Researcher: Which surface of the target, the acylphosphatase from Niastella yeongjuensis, does this nanobody cover?

The target sequence is: MEQTISITVIGLVQGVYYRQSTKEKALELGISGIVKNLPNGNVHILATGTAHQLDELVHWCKQGPPHAKVNSVNVEPMEKQVFMSFVIQRS

The starting nanobody is: DVQLVESGGGLVQPGGSLRLSCAASESIGNFYFMAWYRQGPGEQRELVAVIYYSGRTEYADSVKGRFTISRDNAKNMVYLLMSNLRPEDTAVYYCNRNGRGPWGQGTQVTVSS

The predicted pose of the binder on its target:
């Protein structure tokens, strides 16, 4: 049973391979969605998966890749969305 | 698909309390979040309360301090305890897990002065 959540990652999280590392982790977990940089310096993720998959992704987001400094991770419920894969969104 | 059945609504005076229940056809431990929504007459459906897999809860500003969402995984139940009810809380209440249809029939709460 899959659901969609919005994840906002706050901290020193751009320019540290956060988006690429998120894609790699999401694909490992079997999660679909998107990740993008926001103009305010945060990273935003839309993720669709099972409860266990999403819990593991959110846990990972609190650490991120080695050079990230994550201050907080905010999760919000979303209307279910279907994605074909997990991709980095440039626009 | 998961079936969700709402109950516990009724007519209550301002300041009163009600407990709404949401019975799920599957283990609610399989959901990352469960939520209560409400729709008043002529209104759009709005999110009222959320409970996450971790147990964390969130509330709409209009109900903070008055409503409590909770769950019982063993009984496959999600609850909404509503206290200090106001006429503005009059609505059909729905539980849902994805914010979109299909919706159940809901349970009517009417707060009448």
């Amino acid at each position: 049973m899959e659901q969609t959540i919005s994840i906002t990652v706050i901290g020193l999280v751009q320019g540290v391979y956060y988006r690429q590392s998120t894609k790699e982790k999401a694909l490992e977990l079997g999660i679909s969605g998107i990740v993008k940089n926001l103009p305010n310096g945060n990273v935003h993720i839309l993720a669709t998966g099972t409860a266990h998959q999403l819990d593991e992704l959110v846990h990972w987001c609190k650490q991120g890749p080695p050079h990230a400094k994550v201050n907080s991770v905010n999760v919000e419920p979303m209307e279910k969305q279907v994605f074909m894969s997990f991709v980095i969104q440039r626009s | 698909d998961v079936q969700l059945v709402e109950s516990g609504g009724g007519l209550v005076q301002p300041g009163g309390s009600l407990r709404l229940s949401c019975a799920a056809s599957e283990s609610i431990g399989n959901f990352y979040f469960m939520a209560w929504y409400r729709q008043g007459p002529g209104e759009q459906r709005e999110l009222v309360a959320v409970i996450y897999y971790s147990g964390r809860t969130e509330y709409a500003d209009s109900v903070k301090g008055r409503f409590t969402i909770s769950r019982d995984n063993a009984k496959n139940m999600v609850y909404l305890l509503m206290s200090n009810l106001r006429p503005e809380d009059t609505a059909v209440y729905y539980c849902n897990r994805n914010g979109r249809g299909p919706w159940g029939q809901g349970t009517q709460v009417t707060v009448s002065s």

Modeller: It covers the target's N-terminal stretch, with Met1 and Gln3 to Ile5, a helix face bearing Ala51, Leu54 and Asp55, and a strand and loop running from Val75 to Lys80. Numbering is sequential along each chain, with no antibody scheme. Nothing here is measured: the structures are predicted, and every effect on binding reflects how a model rates the interface.

Researcher: In the binder's CDR3, Gly99 has no lasting contact with the target. What happens with threonine in place of Gly99?

Modeller: Predicted binding is far weaker, so the starting design remains the baseline, the best design so far. The mutant has no reliable pose. Glycine allows backbone shapes that threonine resists, which may matter in this version of the loop.

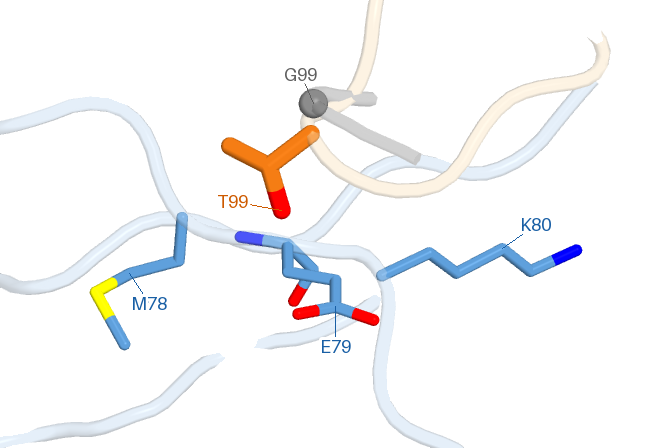
Threonine in place of Gly99, overlaid on the baseline's pose, with the old residue gray, the new one orange, and target Met78, Glu79 and Lys80 blue. Here and below, any dashes link polar atoms that lie close in one sampled model; only those that persist from model to model count as bonds in the text.

Researcher: Tyr32 in CDR1 lies against the target's Ile5, Ala51, Leu54 and Asp55, and its backbone hydrogen-bonds to target Gln3. What about phenylalanine in place of Tyr32?

Modeller: That mutant ranks far worse than the baseline and cannot be placed with confidence. Only the hydroxyl is removed, so I infer that this partly polar site favors a polar tip on the ring.

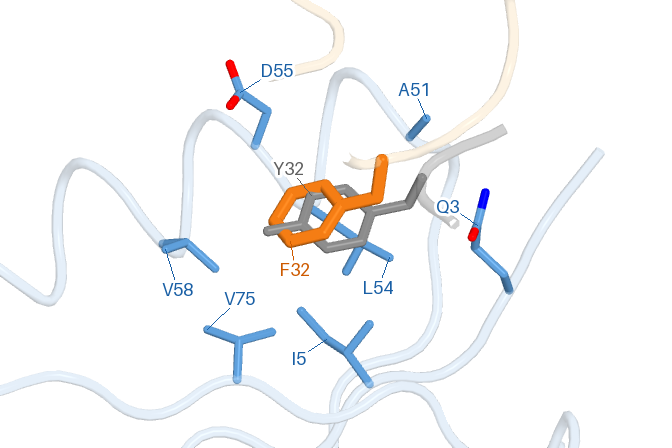
Phenylalanine in place of Tyr32, with target Gln3, Ile5, Ala51, Leu54 and Asp55.

Researcher: Its neighbor Phe31 rests on the target's Met1. How does tyrosine in place of Phe31 fare?

Modeller: Predicted affinity is much lower, and no dependable pose emerges. Methionine is a good partner for a plain aromatic ring, and an added hydroxyl may be hard to accommodate there.

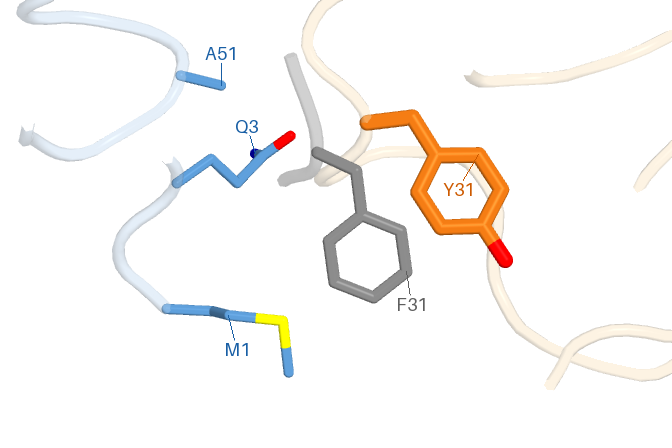
Tyrosine in place of Phe31, with target Met1, Gln3 and Ala51.

Researcher: Back at the binder ring lying between target Ile5 and the helix, what does tryptophan in place of Tyr32 do?

Modeller: It makes predicted binding far weaker. The model is unsure where the mutant sits, but the double ring is plausibly the wrong size and shape for the space tyrosine fills.

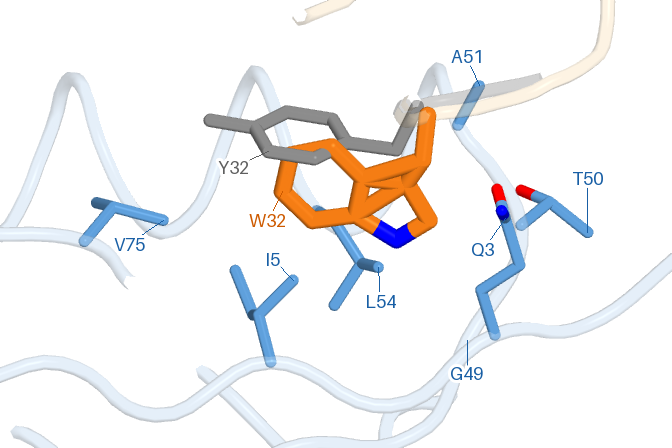
Tryptophan in place of Tyr32, overlaid on the baseline's pose, with target Gln3, Ile5, Ala51 and Leu54.

Researcher: Phe33 in CDR1 touches the target's Gln3, Ile5 and Pro77, with a backbone hydrogen bond to that glutamine. And proline in place of Phe33?

Modeller: The mutant ranks far worse, with no trustworthy pose. Proline removes both the aromatic ring and the backbone NH, and it constrains the loop. Any of these could be responsible.

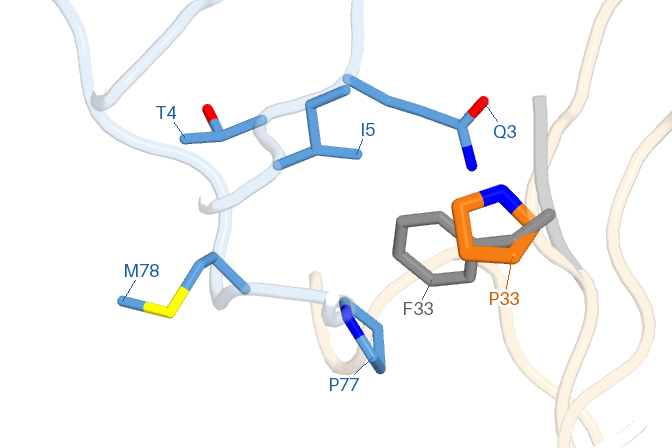
Proline in place of Phe33, overlaid on the baseline's pose, with target Gln3, Ile5 and Pro77.

Researcher: Asn30 in CDR1 only grazes the target's Met1 and Ala51. What comes of aspartate in place of Asn30?

Modeller: Much lower predicted affinity, and an uncertain placement. Such faint contacts do not explain the drop. The new charge might disturb the shape of CDR1, but that is a guess.

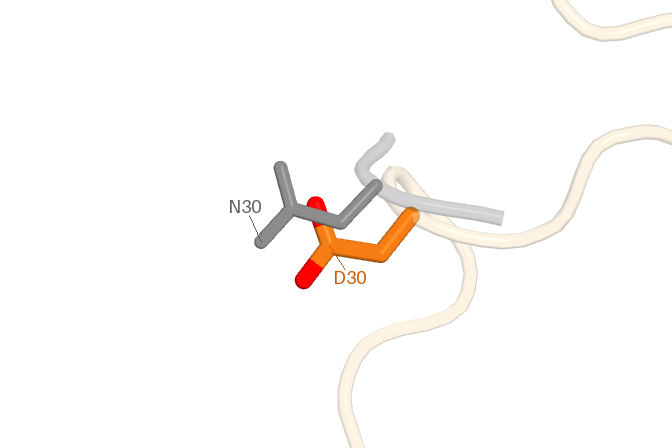
Aspartate in place of Asn30, with no target residue near enough to be drawn.

Researcher: What about tryptophan in place of Phe31, the binder's ring on target Met1?

Modeller: Predicted binding is far weaker, and the pose is too doubtful to read contacts from. Tyrosine and tryptophan both add bulk and a polar group, so the position seems to prefer the smaller, wholly nonpolar ring.

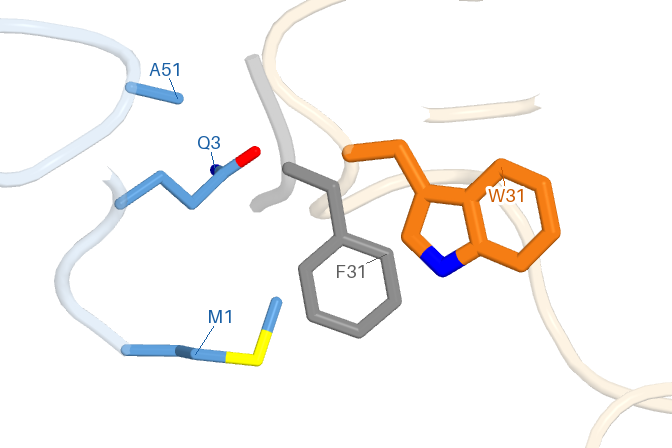
Tryptophan in place of Phe31, with target Met1, Gln3 and Ala51.

Researcher: Arg97 in CDR3 also leans on the target's Met1, while its backbone hydrogen-bonds to target Gln3. How does isoleucine in place of Arg97 compare?

Modeller: It ranks far better and becomes the baseline. Ile97 keeps both contacts, while the binder's Arg100 loses its hydrogen bond to the backbone of target Lys80, so the contacts alone do not explain the gain. A compact hydrophobic side chain probably suits methionine better than a long charged one, and its branching may steady the backbone.

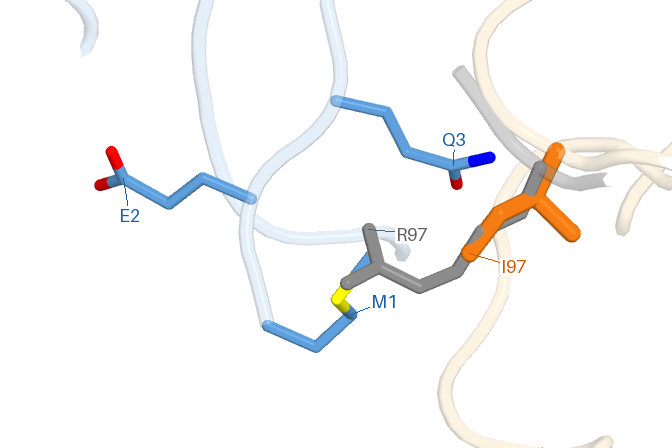
Isoleucine in place of Arg97, with target Met1, Glu2 and Gln3.

Researcher: Tyr52 in CDR2 sits against the target's Val75 and hydrogen-bonds to its backbone. With Ile97 now in the binder, what does arginine in place of Tyr52 give?

Modeller: Predicted affinity is far lower than the baseline's. Arg52 hardly reaches target Val75. The binder's Phe33 leaves target Gln3 and picks up target Val75 and Glu76, the backbone of binder Asn30 bonds to that glutamine instead, and binder Val50 loses target Pro77. The tyrosine apparently anchors this edge and keeps its neighbors aligned.

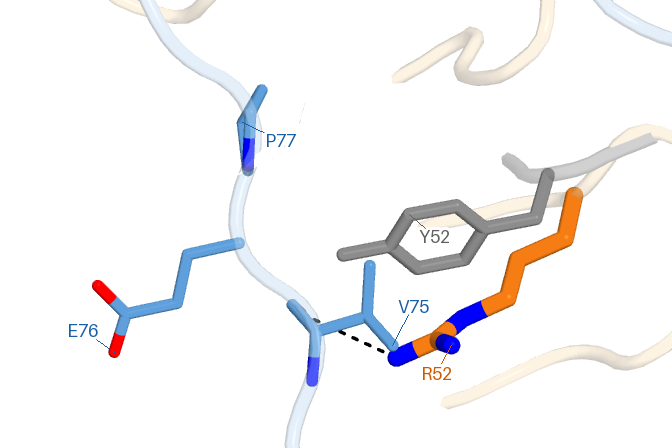
Arginine in place of Tyr52, with target Val75, Glu76 and Pro77.

Researcher: Val50, also in CDR2, contacts the target's Pro77. What about tyrosine in place of Val50?

Modeller: This mutation makes predicted binding much weaker. Tyr50 still meets the proline, but the binder's Phe33 loses both its packing and its backbone hydrogen bond with target Gln3. The larger ring may crowd Phe33, which shares that proline.

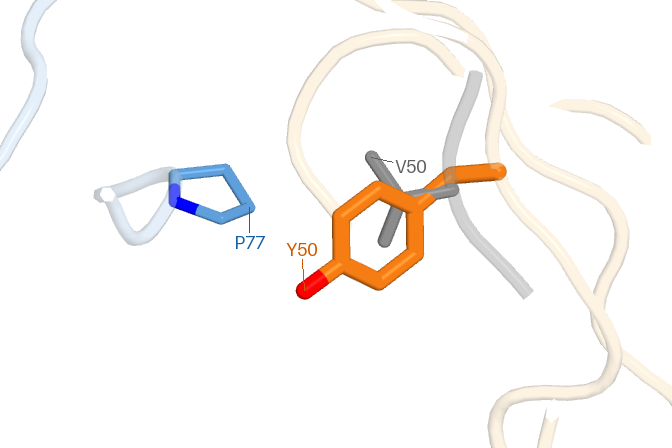
Tyrosine in place of Val50, with target Pro77.

Researcher: And asparagine in place of Phe33, where the binder spans target Gln3, Ile5 and Pro77?

Modeller: It ranks far worse and finds no convincing pose. Asparagine keeps the backbone NH that proline lacks, so that group alone is not enough. Both results suggest a need for the large nonpolar side chain.

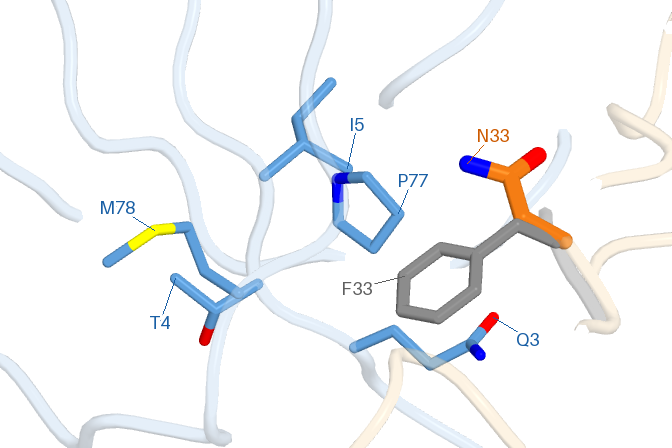
Asparagine in place of Phe33, overlaid on the baseline's pose, with target Gln3, Ile5 and Pro77.

Researcher: Tyr53 in CDR2 covers Ala51 and Asp55 on the target's helix. What is the effect of serine in place of Tyr53?

Modeller: Predicted affinity is much lower, and the binder's position becomes unclear. Serine retains a hydroxyl but is probably too short to cover the helix as the ring does.

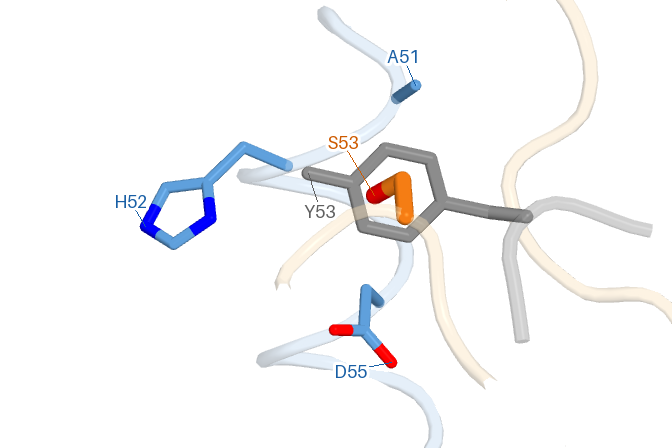
Serine in place of Tyr53, with target Ala51, His52 and Asp55.

Researcher: How about valine in place of Tyr32, given that binder residue's contacts with target Gln3, Ile5 and the helix?

Modeller: Predicted binding is far weaker. Val32 keeps only target Ala51 and Leu54, and the pose shifts. The binder's Phe33 trades target Gln3 and Ile5 for target Val75, the backbone of binder Asn30 bonds to the glutamine, and binder Tyr52 reaches target Val58. Valine seems too small to bridge strand and helix.

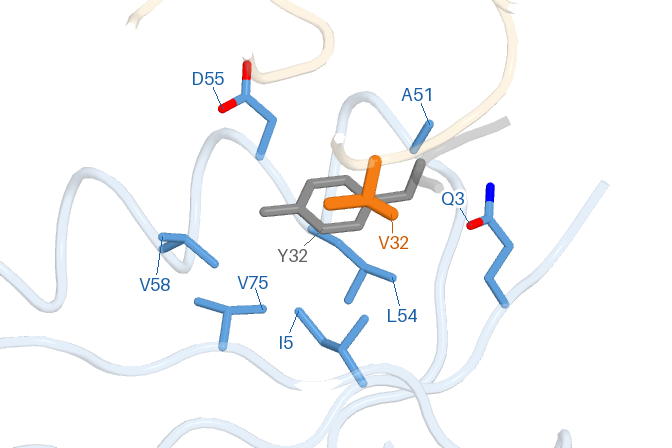
Valine in place of Tyr32, with target Gln3, Ile5, Ala51, Leu54 and Asp55.

Researcher: Glu26 in CDR1 just brushes the target's Met1. What happens with leucine in place of Glu26?

Modeller: Predicted affinity is essentially unchanged, and the mutation is not carried forward. Leu26 makes the same glancing contact, and the binder's Arg100 regains its hydrogen bond to the backbone of target Lys80. The position is probably too peripheral for a hydrophobic side chain to help.

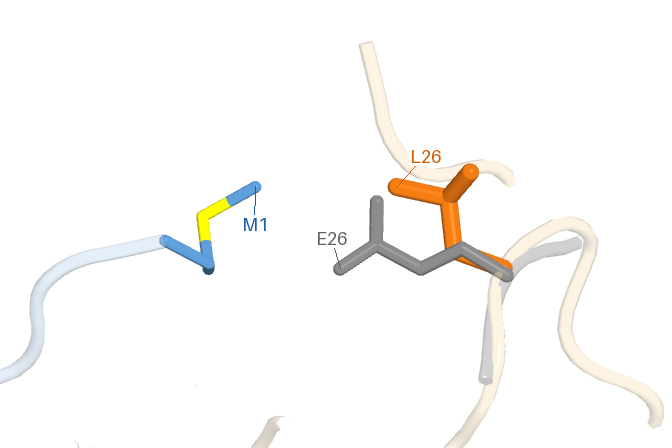
Leucine in place of Glu26, with target Met1.

Researcher: The binder's Tyr32 touches target Asp55 as well as the nonpolar Ile5, Ala51 and Leu54. What does arginine in place of Tyr32 do?

Modeller: The mutant ranks far worse, with no credible pose to show any pairing with the aspartate. A flexible, charged chain is likely a poor match for the nonpolar residues. Taken with phenylalanine, tryptophan and valine, this suggests that tyrosine's shape and hydroxyl both matter.

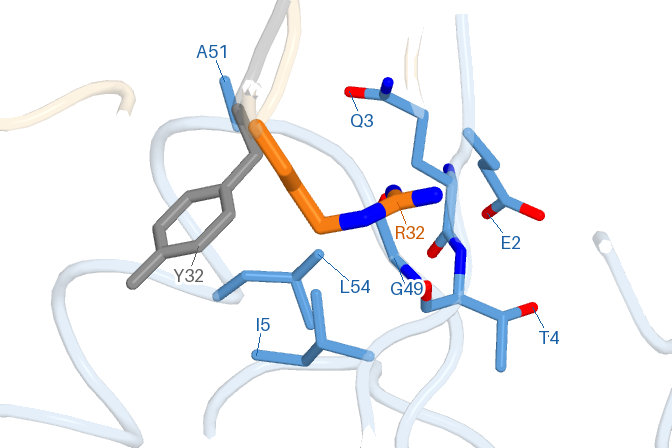
Arginine in place of Tyr32, overlaid on the baseline's pose, with target Gln3, Ile5, Ala51 and Leu54.

Researcher: The binder's Gly99 still has no steady partner on the target. How does threonine in place of Gly99 fare on the present baseline?

Modeller: Predicted binding is far stronger, and this mutant becomes the baseline. Thr99 nestles against target Pro77 and Met78. Its hydroxyl hydrogen-bonds to the backbone and side chain of target Glu79, and its own backbone bonds to that residue too. The binder's Asn98 gains packing on the same glutamate and a hydrogen bond to the backbone of target Lys80, while binder Arg100 adds a backbone bond to the glutamate.

The same mutation ranks far worse when the binder has Arg97, and that is the only difference between the two backgrounds. Ile97 may set CDR3 in a shape that lets threonine reach these partners.

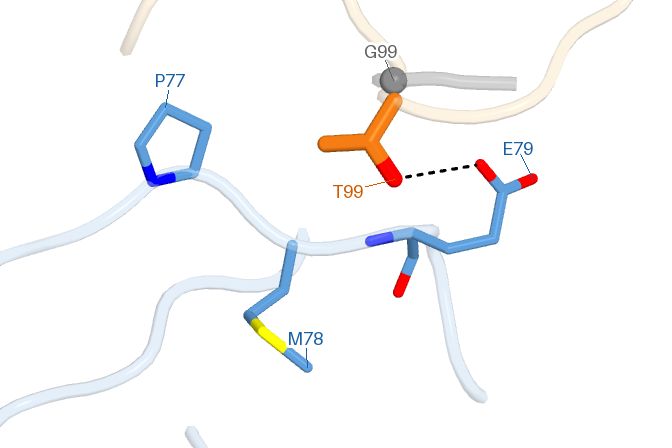
Threonine in place of Gly99, with target Pro77, Met78 and Glu79.

Researcher: On this baseline, the binder's Phe33 still meets target Gln3, Ile5 and Pro77. What does proline in place of Phe33 give here?

Modeller: Predicted affinity is far lower, again without a reliable pose, so the baseline stands. The added CDR3 contacts apparently cannot make up for what proline takes from CDR1.

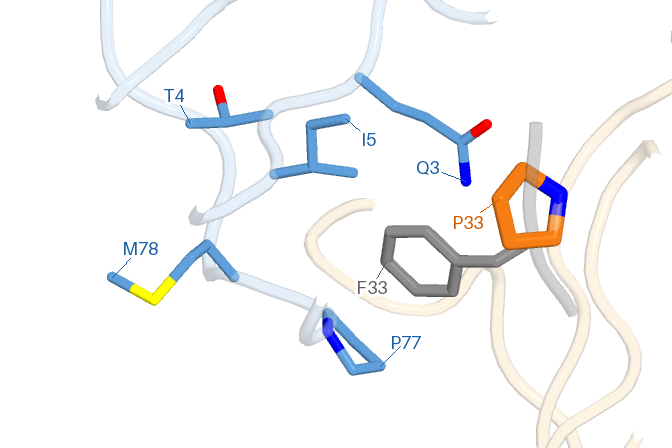
Proline in place of Phe33, overlaid on the baseline's pose, with target Gln3, Thr4, Ile5, Pro77 and Met78.

Researcher: Which design is best overall?

Modeller: The one with isoleucine in place of Arg97 and threonine in place of Gly99. It ranks far better than the start, and its interface is predicted with confidence.

Its sequence is: DVQLVESGGGLVQPGGSLRLSCAASESIGNFYFMAWYRQGPGEQRELVAVIYYSGRTEYADSVKGRFTISRDNAKNMVYLLMSNLRPEDTAVYYCNINTRGPWGQGTQVTVSS

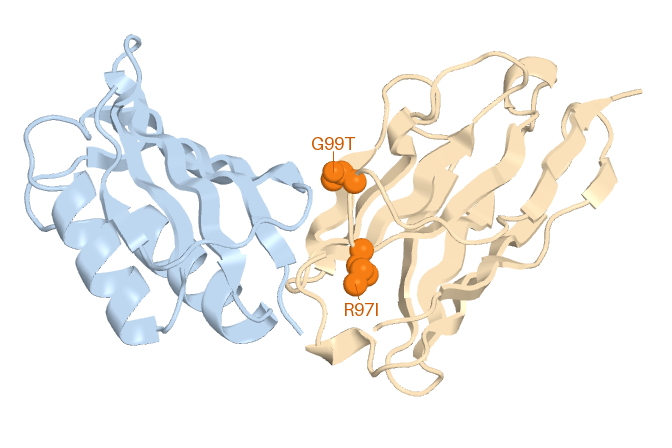
The whole final complex, with the target pale blue, the binder pale orange, and the side chains that differ from the start as orange spheres.

Researcher: What does this target want from a binder?

Modeller: The predictions favor a closely fitted set of aromatic side chains in CDR1 and CDR2. That means Phe31 on target Met1, Tyr32 between target Ile5 and the helix, Phe33 across target Ile5 and Pro77, Tyr52 on target Val75, and Tyr53 over target Ala51 and Asp55. The backbones of binder residues 32, 33 and 97 hold target Gln3.

In CDR3, they favor hydrophobic isoleucine at 97 against target Met1. With that in place, they favor threonine at 99, small and able to hydrogen-bond, which joins the binder's Asn98 and Arg100 around target Glu79.

They argue against enlarging binder positions 31 or 50, changing Tyr32 even by its hydroxyl, giving up the rings at 33, 52 or 53, or putting aspartate at 30. They also favor judging a mutation together with its neighbors, since threonine at 99 lowers predicted affinity alongside Arg97 and raises it alongside Ile97.